Editing a nanobody against an Enterobacterales polysaccharide deacetylase family protein

The target is a polysaccharide deacetylase family protein from Enterobacterales, possibly just one domain of it. The site spans two helical stretches and the loops and strands beside them, and the binder is a 122-residue nanobody.

Target: MKRIHLSFDDGPHPVNTLQILETLKEYNIKATFFVLGERVKNYGSIVEEIIAEGHRVGNHTYDHKDLTTLSEQEITDEIRTTEKLIAQHAPVDHIIRPPYGSRNTKVNNGACNLNCVSACF

Starting nanobody: QVQLVESGGGLVQPGGSLRLSCAASGFTSSIRFYGWYRQAPGKQRELVARFETTGITYYADSVKGRFTISGDNAKNTVYLQMNSLKPEDTAVYYCNAYELGSDGGSYYNAYWGQGTQVTVSS

Folding the sequences together gives this model.
Amino acid sequence: MKRIHLSFDDGPHPVNTLQILETLKEYNIKATFFVLGERVKNYGSIVEEIIAEGHRVGNHTYDHKDLTTLSEQEITDEIRTTEKLIAQHAPVDHIIRPPYGSRNTKVNNGACNLNCVSACF
Amino acid sequence: QVQLVESGGGLVQPGGSLRLSCAASGFTSSIRFYGWYRQAPGKQRELVARFETTGITYYADSVKGRFTISGDNAKNTVYLQMNSLKPEDTAVYYCNAYELGSDGGSYYNAYWGQGTQVTVSS
Repeated sequence: MKRIHLSFDDGPHPVNTLQILETLKEYNIKATFFVLGERVKNYGSIVEEIIAEGHRVGNHTYDHKDLTTLSEQEITDEIRTTEKLIAQHAPVDHIIRPPYGSRNTKVNNGACNLNCVSACF
Repeated sequence: QVQLVESGGGLVQPGGSLRLSCAASGFTSSIRFYGWYRQAPGKQRELVARFETTGITYYADSVKGRFTISGDNAKNTVYLQMNSLKPEDTAVYYCNAYELGSDGGSYYNAYWGQGTQVTVSS
């Protein structure tokens, strides 16, 4: 059987994420959701439902900034703030997907300060 | 066969205590974390507490300071000590457990118990 590694970015969204969860449940498919900290603040119950259904939660930063435009400290703050918000609703697996797929040495250093692993698929 | 067996629910007066247990068996790999959820009539199921097998714990704000989750990894068992119980805590309490999926990281296999009723009334 062919393995599929499915992921979604930019959630949770109060409508779209719930629709995706319903569809995944219908097809018995599991996935990873890379969530924004600013959305977790408002939709933590949806993060809890993601975990309840057997999916994983990863870190997509706080507010979807291009991390390559930030200082190392700002990158650390983006990731750390989001990690703390996720932790209220889900286990922290230390996986991150940078917005826009943007990386450089500064972004990698900022993630390493928090022992985060970038998962880009 | 993966099984989760909850016990310890019941009827208790406000201010009382109960201790829930959840024994897991039949897993083929290591459990990553356990959850206790509850569902009151007419409400959505909500996360109450989580126990990660590394020892990290989390609590919903509504139970923080009153409930304590703990685990015995050698026995694949998680407990929920519920103190200072209130009528608002009345619900069916569900244990669940998660192991990493067969691909090693993109999802969890989640397994649920049958639920145990907790009723807090005078």

Numbering runs sequentially along each chain and follows no antibody scheme. All structures and binding effects here are computed by a model, not measured.

At the start, the nanobody's framework lies against target E48, A52 and E53. Binder F33 sits on target I51 and P91, CDR2 meets the stretch from target A87 to P91, and CDR3 reaches across target K30, G54 and R56. Each variant is made from, and compared with, the best design so far, which I call the parent sequence.

After Y98Q/Y107T/A110P, all in CDR3, the predicted interface is more stable. Q98 keeps the hydrogen bond to the backbone of target I51 without the tyrosine's packing, and T107 still rests on target K30. P110 lies against target E53 and G54, where alanine made little contact, and may stiffen the loop. Binder Y108 gains hydrogen bonds to target K30 and R56, while binder R50 and S106 lose theirs to target H89 and T32. No edit can be credited separately, and all three enter the parent sequence.

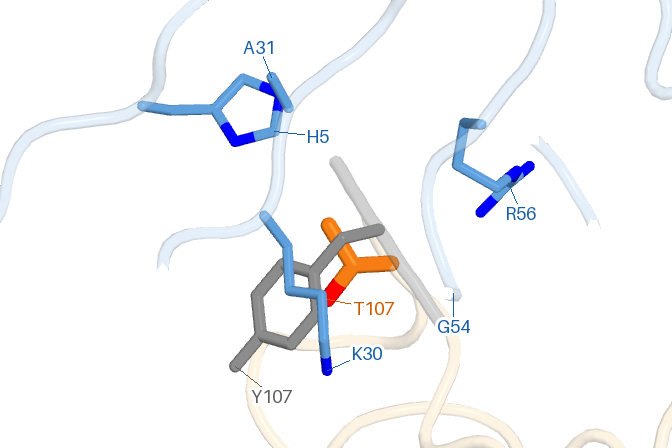
Y107T near target H5, K30, A31, G54 and R56, with the old side chain gray, the new one orange and target residues blue. Dashes in these pictures mark polar contacts in a single prediction; the description keeps to bonds found in a majority of the models.

E52Q in CDR2 makes predicted binding far weaker. The glutamate lies against target P91, and with glutamine the model cannot place the nanobody reliably. The two side chains are nearly the same size, so the charge or hydrogen-bonding pattern probably matters, though the proline contact does not show why.

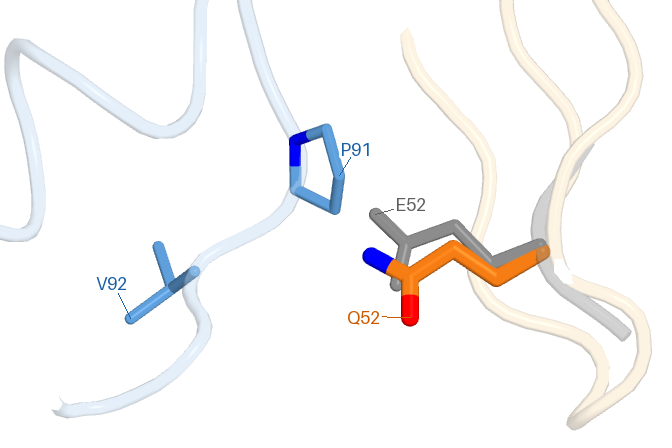
E52Q laid onto the parent's pose, near target P91 and V92.

Provided S106G is present, the binder's hold is expected to tighten. The CDR3 serine only grazes target H5, T32 and R56, and glycine grazes R56 alone. Binder R32 loses its salt bridge to target D93, and binder Y108 loses contacts with target H55 and R56. The contacts do not explain the gain, but glycine may let the loop turn with less strain. S106G joins the parent sequence.

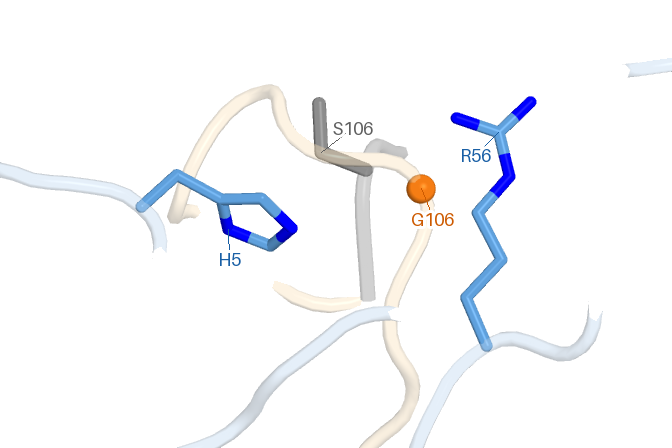
S106G beside target H5 and R56.

With R50Y/Y58M/D103E, the modelled binder holds the target far less firmly, and no dependable pose emerges. In the parent, CDR2 residue R50 hydrogen-bonds to the backbone of target A87 and A90, while Y58 covers target A87 and Q88 and bonds to the Q88 backbone. Tyrosine cannot reproduce arginine's array of donors, and methionine has no hydroxyl. These losses are plausible causes, although D103E in CDR3 may contribute.

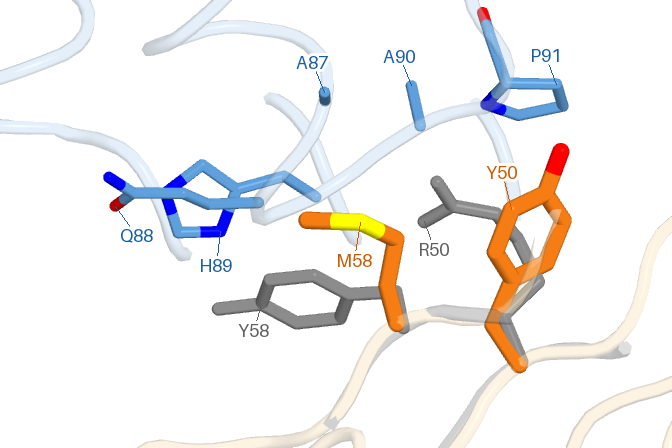
R50Y/Y58M laid onto the parent's pose, near target A87, Q88, H89, A90 and P91.

The interface after Y108W is predicted to be about as stable as before. This CDR3 position bonds to target K30 and G54 through its backbone, and either ring can cover G54. Binder R45 gains contacts with target E49 and E53, while binder P110 loses touch with E53. The parent sequence stays unchanged.

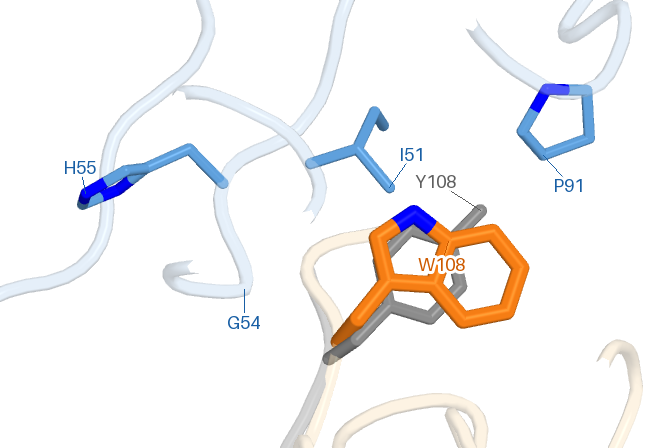
Y108W among target I51, G54, H55 and P91.

F33Y/Q98Y/G106A makes computed binding far weaker, leaving no trustworthy pose. F33 in CDR1 sits on the nonpolar target residues I51 and P91, where an added hydroxyl could be costly to bury. Q98Y restores the starting tyrosine near target I51, and G106A restricts the loop near target R56. Any of the three could be responsible.

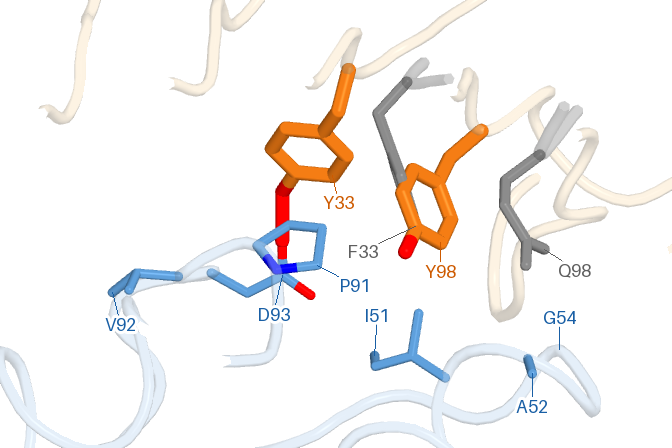
F33Y/Q98Y near target I51, A52, G54, P91, V92 and D93.

Provided E52F/Y58S/Q98W is present, the hold is expected to loosen sharply, and the model settles on no convincing arrangement. Large rings replace the glutamate by target P91 and the glutamine bonded to target I51, while serine is probably too short to cover target A87 and Q88. Losing binder E52 may be enough, given E52Q.

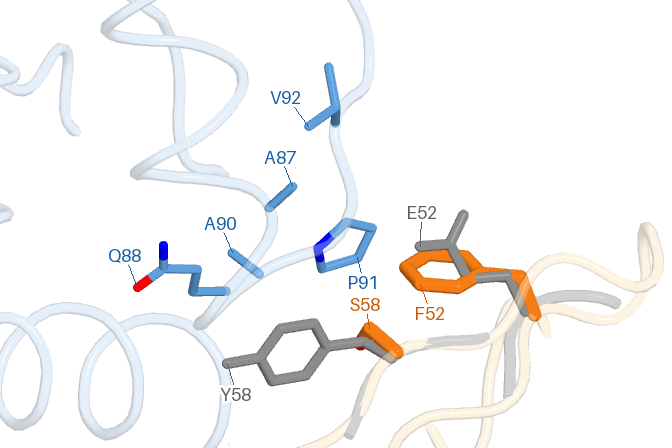
E52F/Y58S laid onto the parent's pose, near target A87, Q88, A90, P91 and V92.

With G104P, the binder is predicted to hold the target about as firmly. The CDR3 glycine has no lasting contact, whereas proline leans on target R3. Binder R32 and Y108 also regain bonds to target D93, and Y108 meets target H55 again. These extra contacts bring no clear gain, and the edit is not kept.

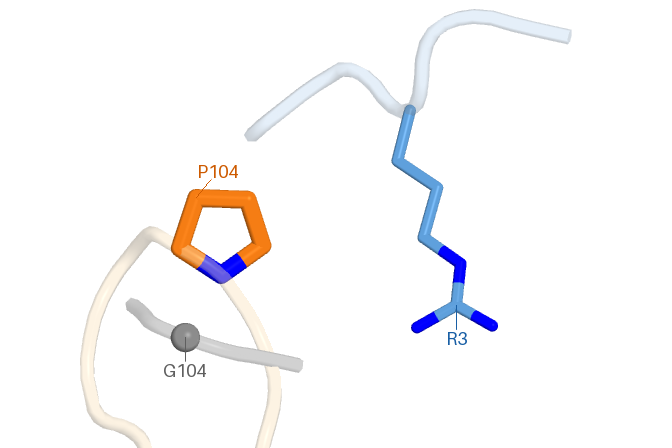
G104P beside target R3.

After G104P/Y108W, the modelled interface is about as stable as the parent's. Proline again meets target R3, and tryptophan preserves the bonds to target K30 and G54. Binder R45 gains a salt bridge to target E53 and binder N109 a hydrogen bond to target K30, but binder Y58 loses its bond to target Q88 and binder P110 its contact with E53. The pair is not carried forward.

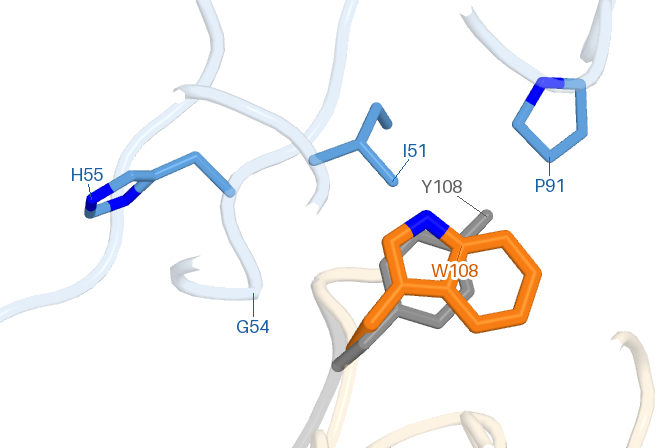
Y108W near target I51, G54, H55 and P91.

R50N/Y58W/P110G makes predicted binding far weaker, with no reliable placement of the binder. Asparagine is probably too short for arginine's bonds to target A87 and A90, and tryptophan changes the shape presented to target A87 and Q88. Glycine removes the ring lying on target E53 and G54. With three contact positions altered together, the cause stays open.

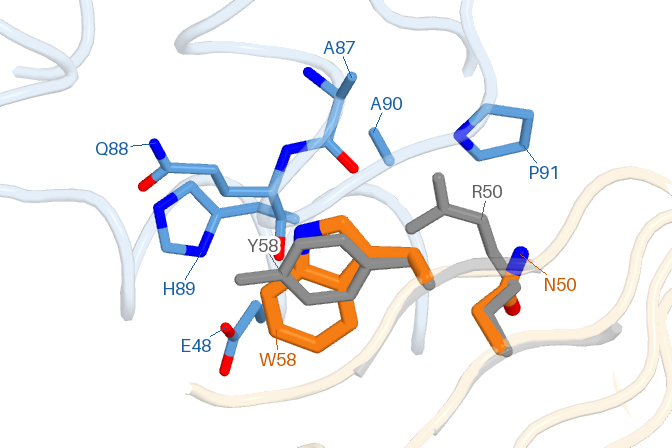
R50N/Y58W laid onto the parent's pose, near target E48, A87, Q88, H89, A90 and P91.

Provided F33V/G105H is present, the hold is expected to loosen. Valine still touches target P91 but no longer reaches I51. In CDR3, histidine keeps the backbone bond to target R56 and adds contact with target H5. The lost nonpolar coverage is a plausible cause, though histidine could also strain the loop.

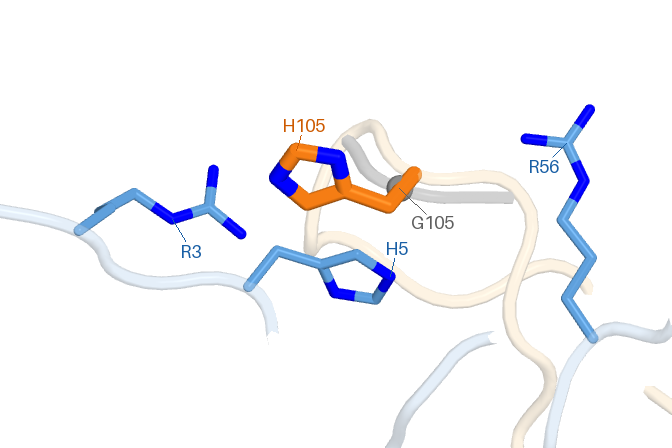
G105H among target R3, H5 and R56.

With E99D/Y108W, the modelled binder holds the target more firmly. Neither acid at CDR3 position 99 has a lasting target contact. W108 keeps the bonds to target K30 and G54 and now also reaches target P91. Binder E52 gains a hydrogen bond to the backbone of target V92, and binder R45 a salt bridge to target E53. Since Y108W alone made little difference, the shorter aspartate may help indirectly, perhaps by changing how the loop seats the ring. Both edits enter the parent sequence.

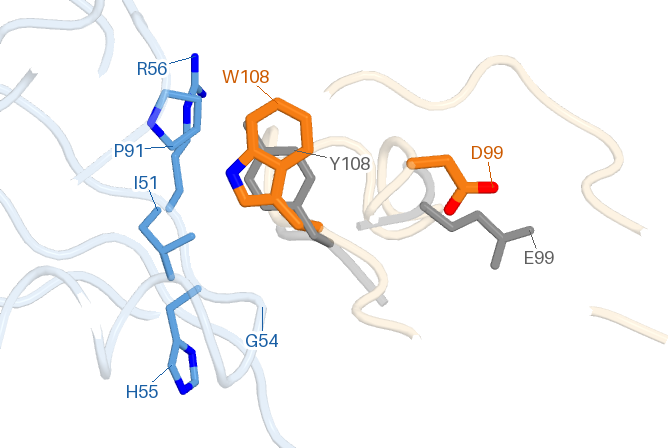
E99D/Y108W near target I51, G54, H55, R56 and P91.

The computed interface after T53S/W108Y is less stable. Tyrosine gains a hydrogen bond to target D93 but gives up the contact with P91. Binder E52 and D103 lose their bonds to target V92 and R3. This fits tryptophan being useful alongside D99, but T53S in CDR2 may contribute despite making no steady target contact.

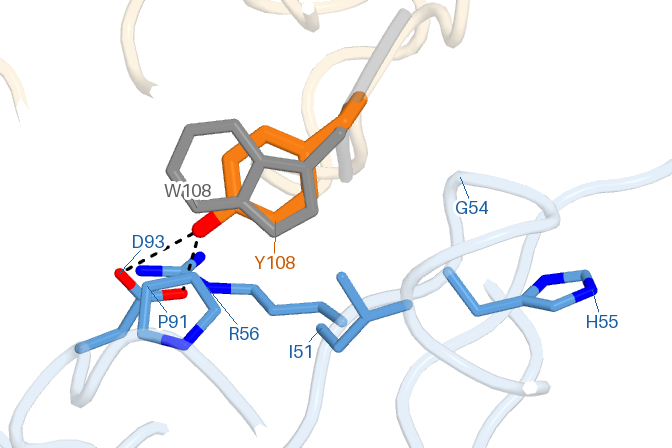
W108Y among target I51, G54, H55, R56, P91 and D93.

G104P, now on the parent carrying D99 and W108, makes predicted binding weaker. Like the glycine, proline only brushes target R3. Binder D103 loses its backbone bond to R3, and the bond to target R56 shifts from binder G105 to G106. A rigid residue tolerated earlier seems to disturb the loop in this background.

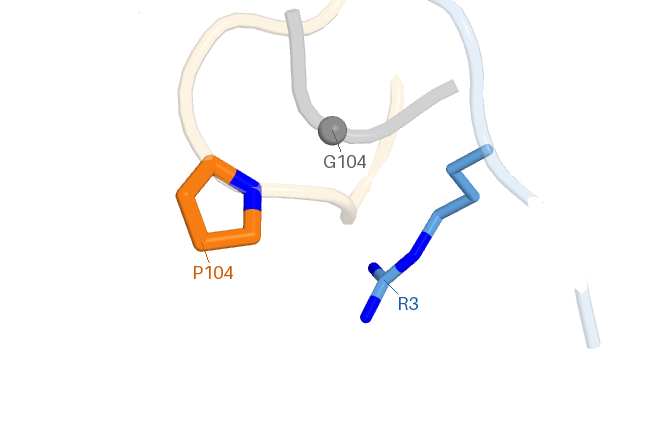
G104P next to target R3.

Provided R32D/D103G/G104P is present, the hold is expected to loosen greatly, and the pose becomes uncertain. R32 in CDR1 has no lasting contact in this parent, but reversing its charge could repel target D93, its earlier partner. The other edits alter the segment bonded to target R3, and G104P is already unfavorable alone.

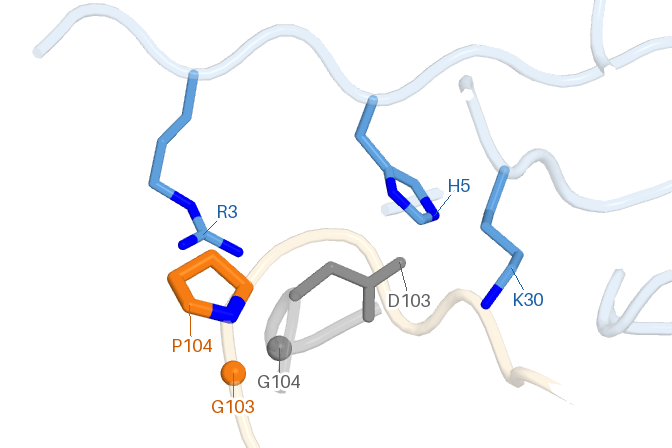
D103G/G104P laid onto the parent's pose, near target R3, H5 and K30.

With G104V/N109Q, the binder is predicted to hold far less firmly, and no credible pose is found. The original CDR3 residues only graze target R3 and K30, respectively, so direct contacts explain little. Branched valine may resist a turn that glycine allows, but N109Q cannot be ruled out.

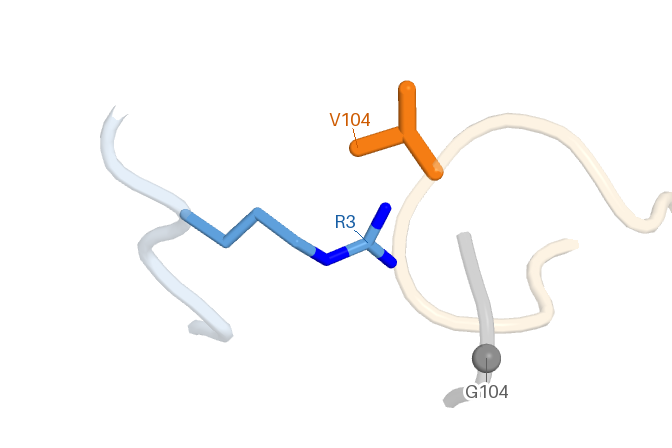
G104V laid onto the parent's pose, beside target R3.

After D103G, the modelled interface is far less stable. The backbone bond from this position to target R3 fades to a slight touch, and the bond to target R56 again moves from binder G105 to G106. Glycine has the same backbone bonding groups, so aspartate probably helps by shaping the loop or by bringing negative charge near the target's basic residues.

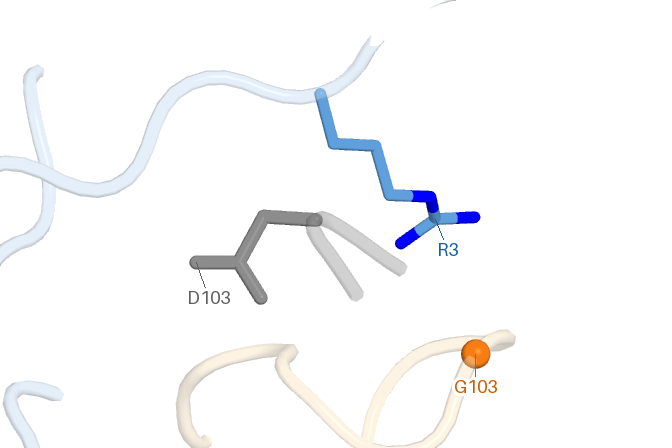
D103G beside target R3, with the old binder laid onto the new pose.

I56S leaves predicted binding about the same. The CDR2 isoleucine only skims target V92, serine makes no steady contact, and binder N109 gains a hydrogen bond to target K30. Position 56 appears peripheral, and the edit is not kept.

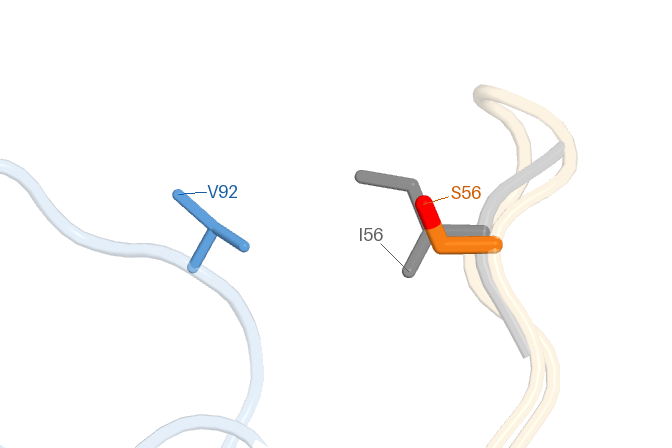
I56S beside target V92.

The best design overall carries Y98Q/E99D/S106G/Y107T/Y108W/A110P, all in CDR3. Its interface is modelled with confidence, and its predicted binding is far better than the starting nanobody's.

Final nanobody: QVQLVESGGGLVQPGGSLRLSCAASGFTSSIRFYGWYRQAPGKQRELVARFETTGITYYADSVKGRFTISGDNAKNTVYLQMNSLKPEDTAVYYCNAQDLGSDGGGTWNPYWGQGTQVTVSS

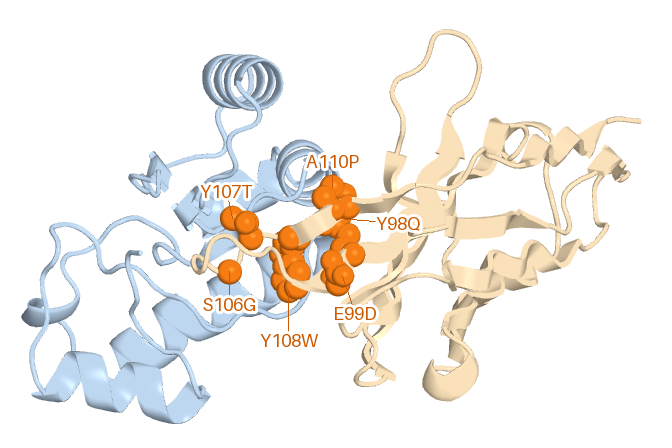
The final complex, with the target pale blue, the binder pale orange and side chains that differ from the start as orange spheres.

For this target, the predictions favor nonpolar cover over I51 and P91, with hydrogen bonds to the exposed backbone nearby. On the binder, that means phenylalanine at 33, a long donor such as arginine at 50, glutamate at 52, tyrosine at 58 and glutamine at 98. Apart from E52, these preferences rest on contacts and combined edits. Framework residues Y37, L47 and W112 cover target A52 and E48, and R45 supplies positive charge for target E49 and E53, though none of these was varied.

In CDR3, the predictions favor a loop that presents its backbone to target R3, K30, G54 and R56. That loop has aspartate at 103, glycines at 104 to 106, threonine at 107, tryptophan at 108 together with aspartate at 99, and proline at 110. The clearest things to avoid are neutralizing binder E52, stripping the side chain from D103 and putting proline at 104 in the final loop. Replacing R50 and Y58 together also looks risky, and extra contacts alone are no assurance of stronger predicted binding.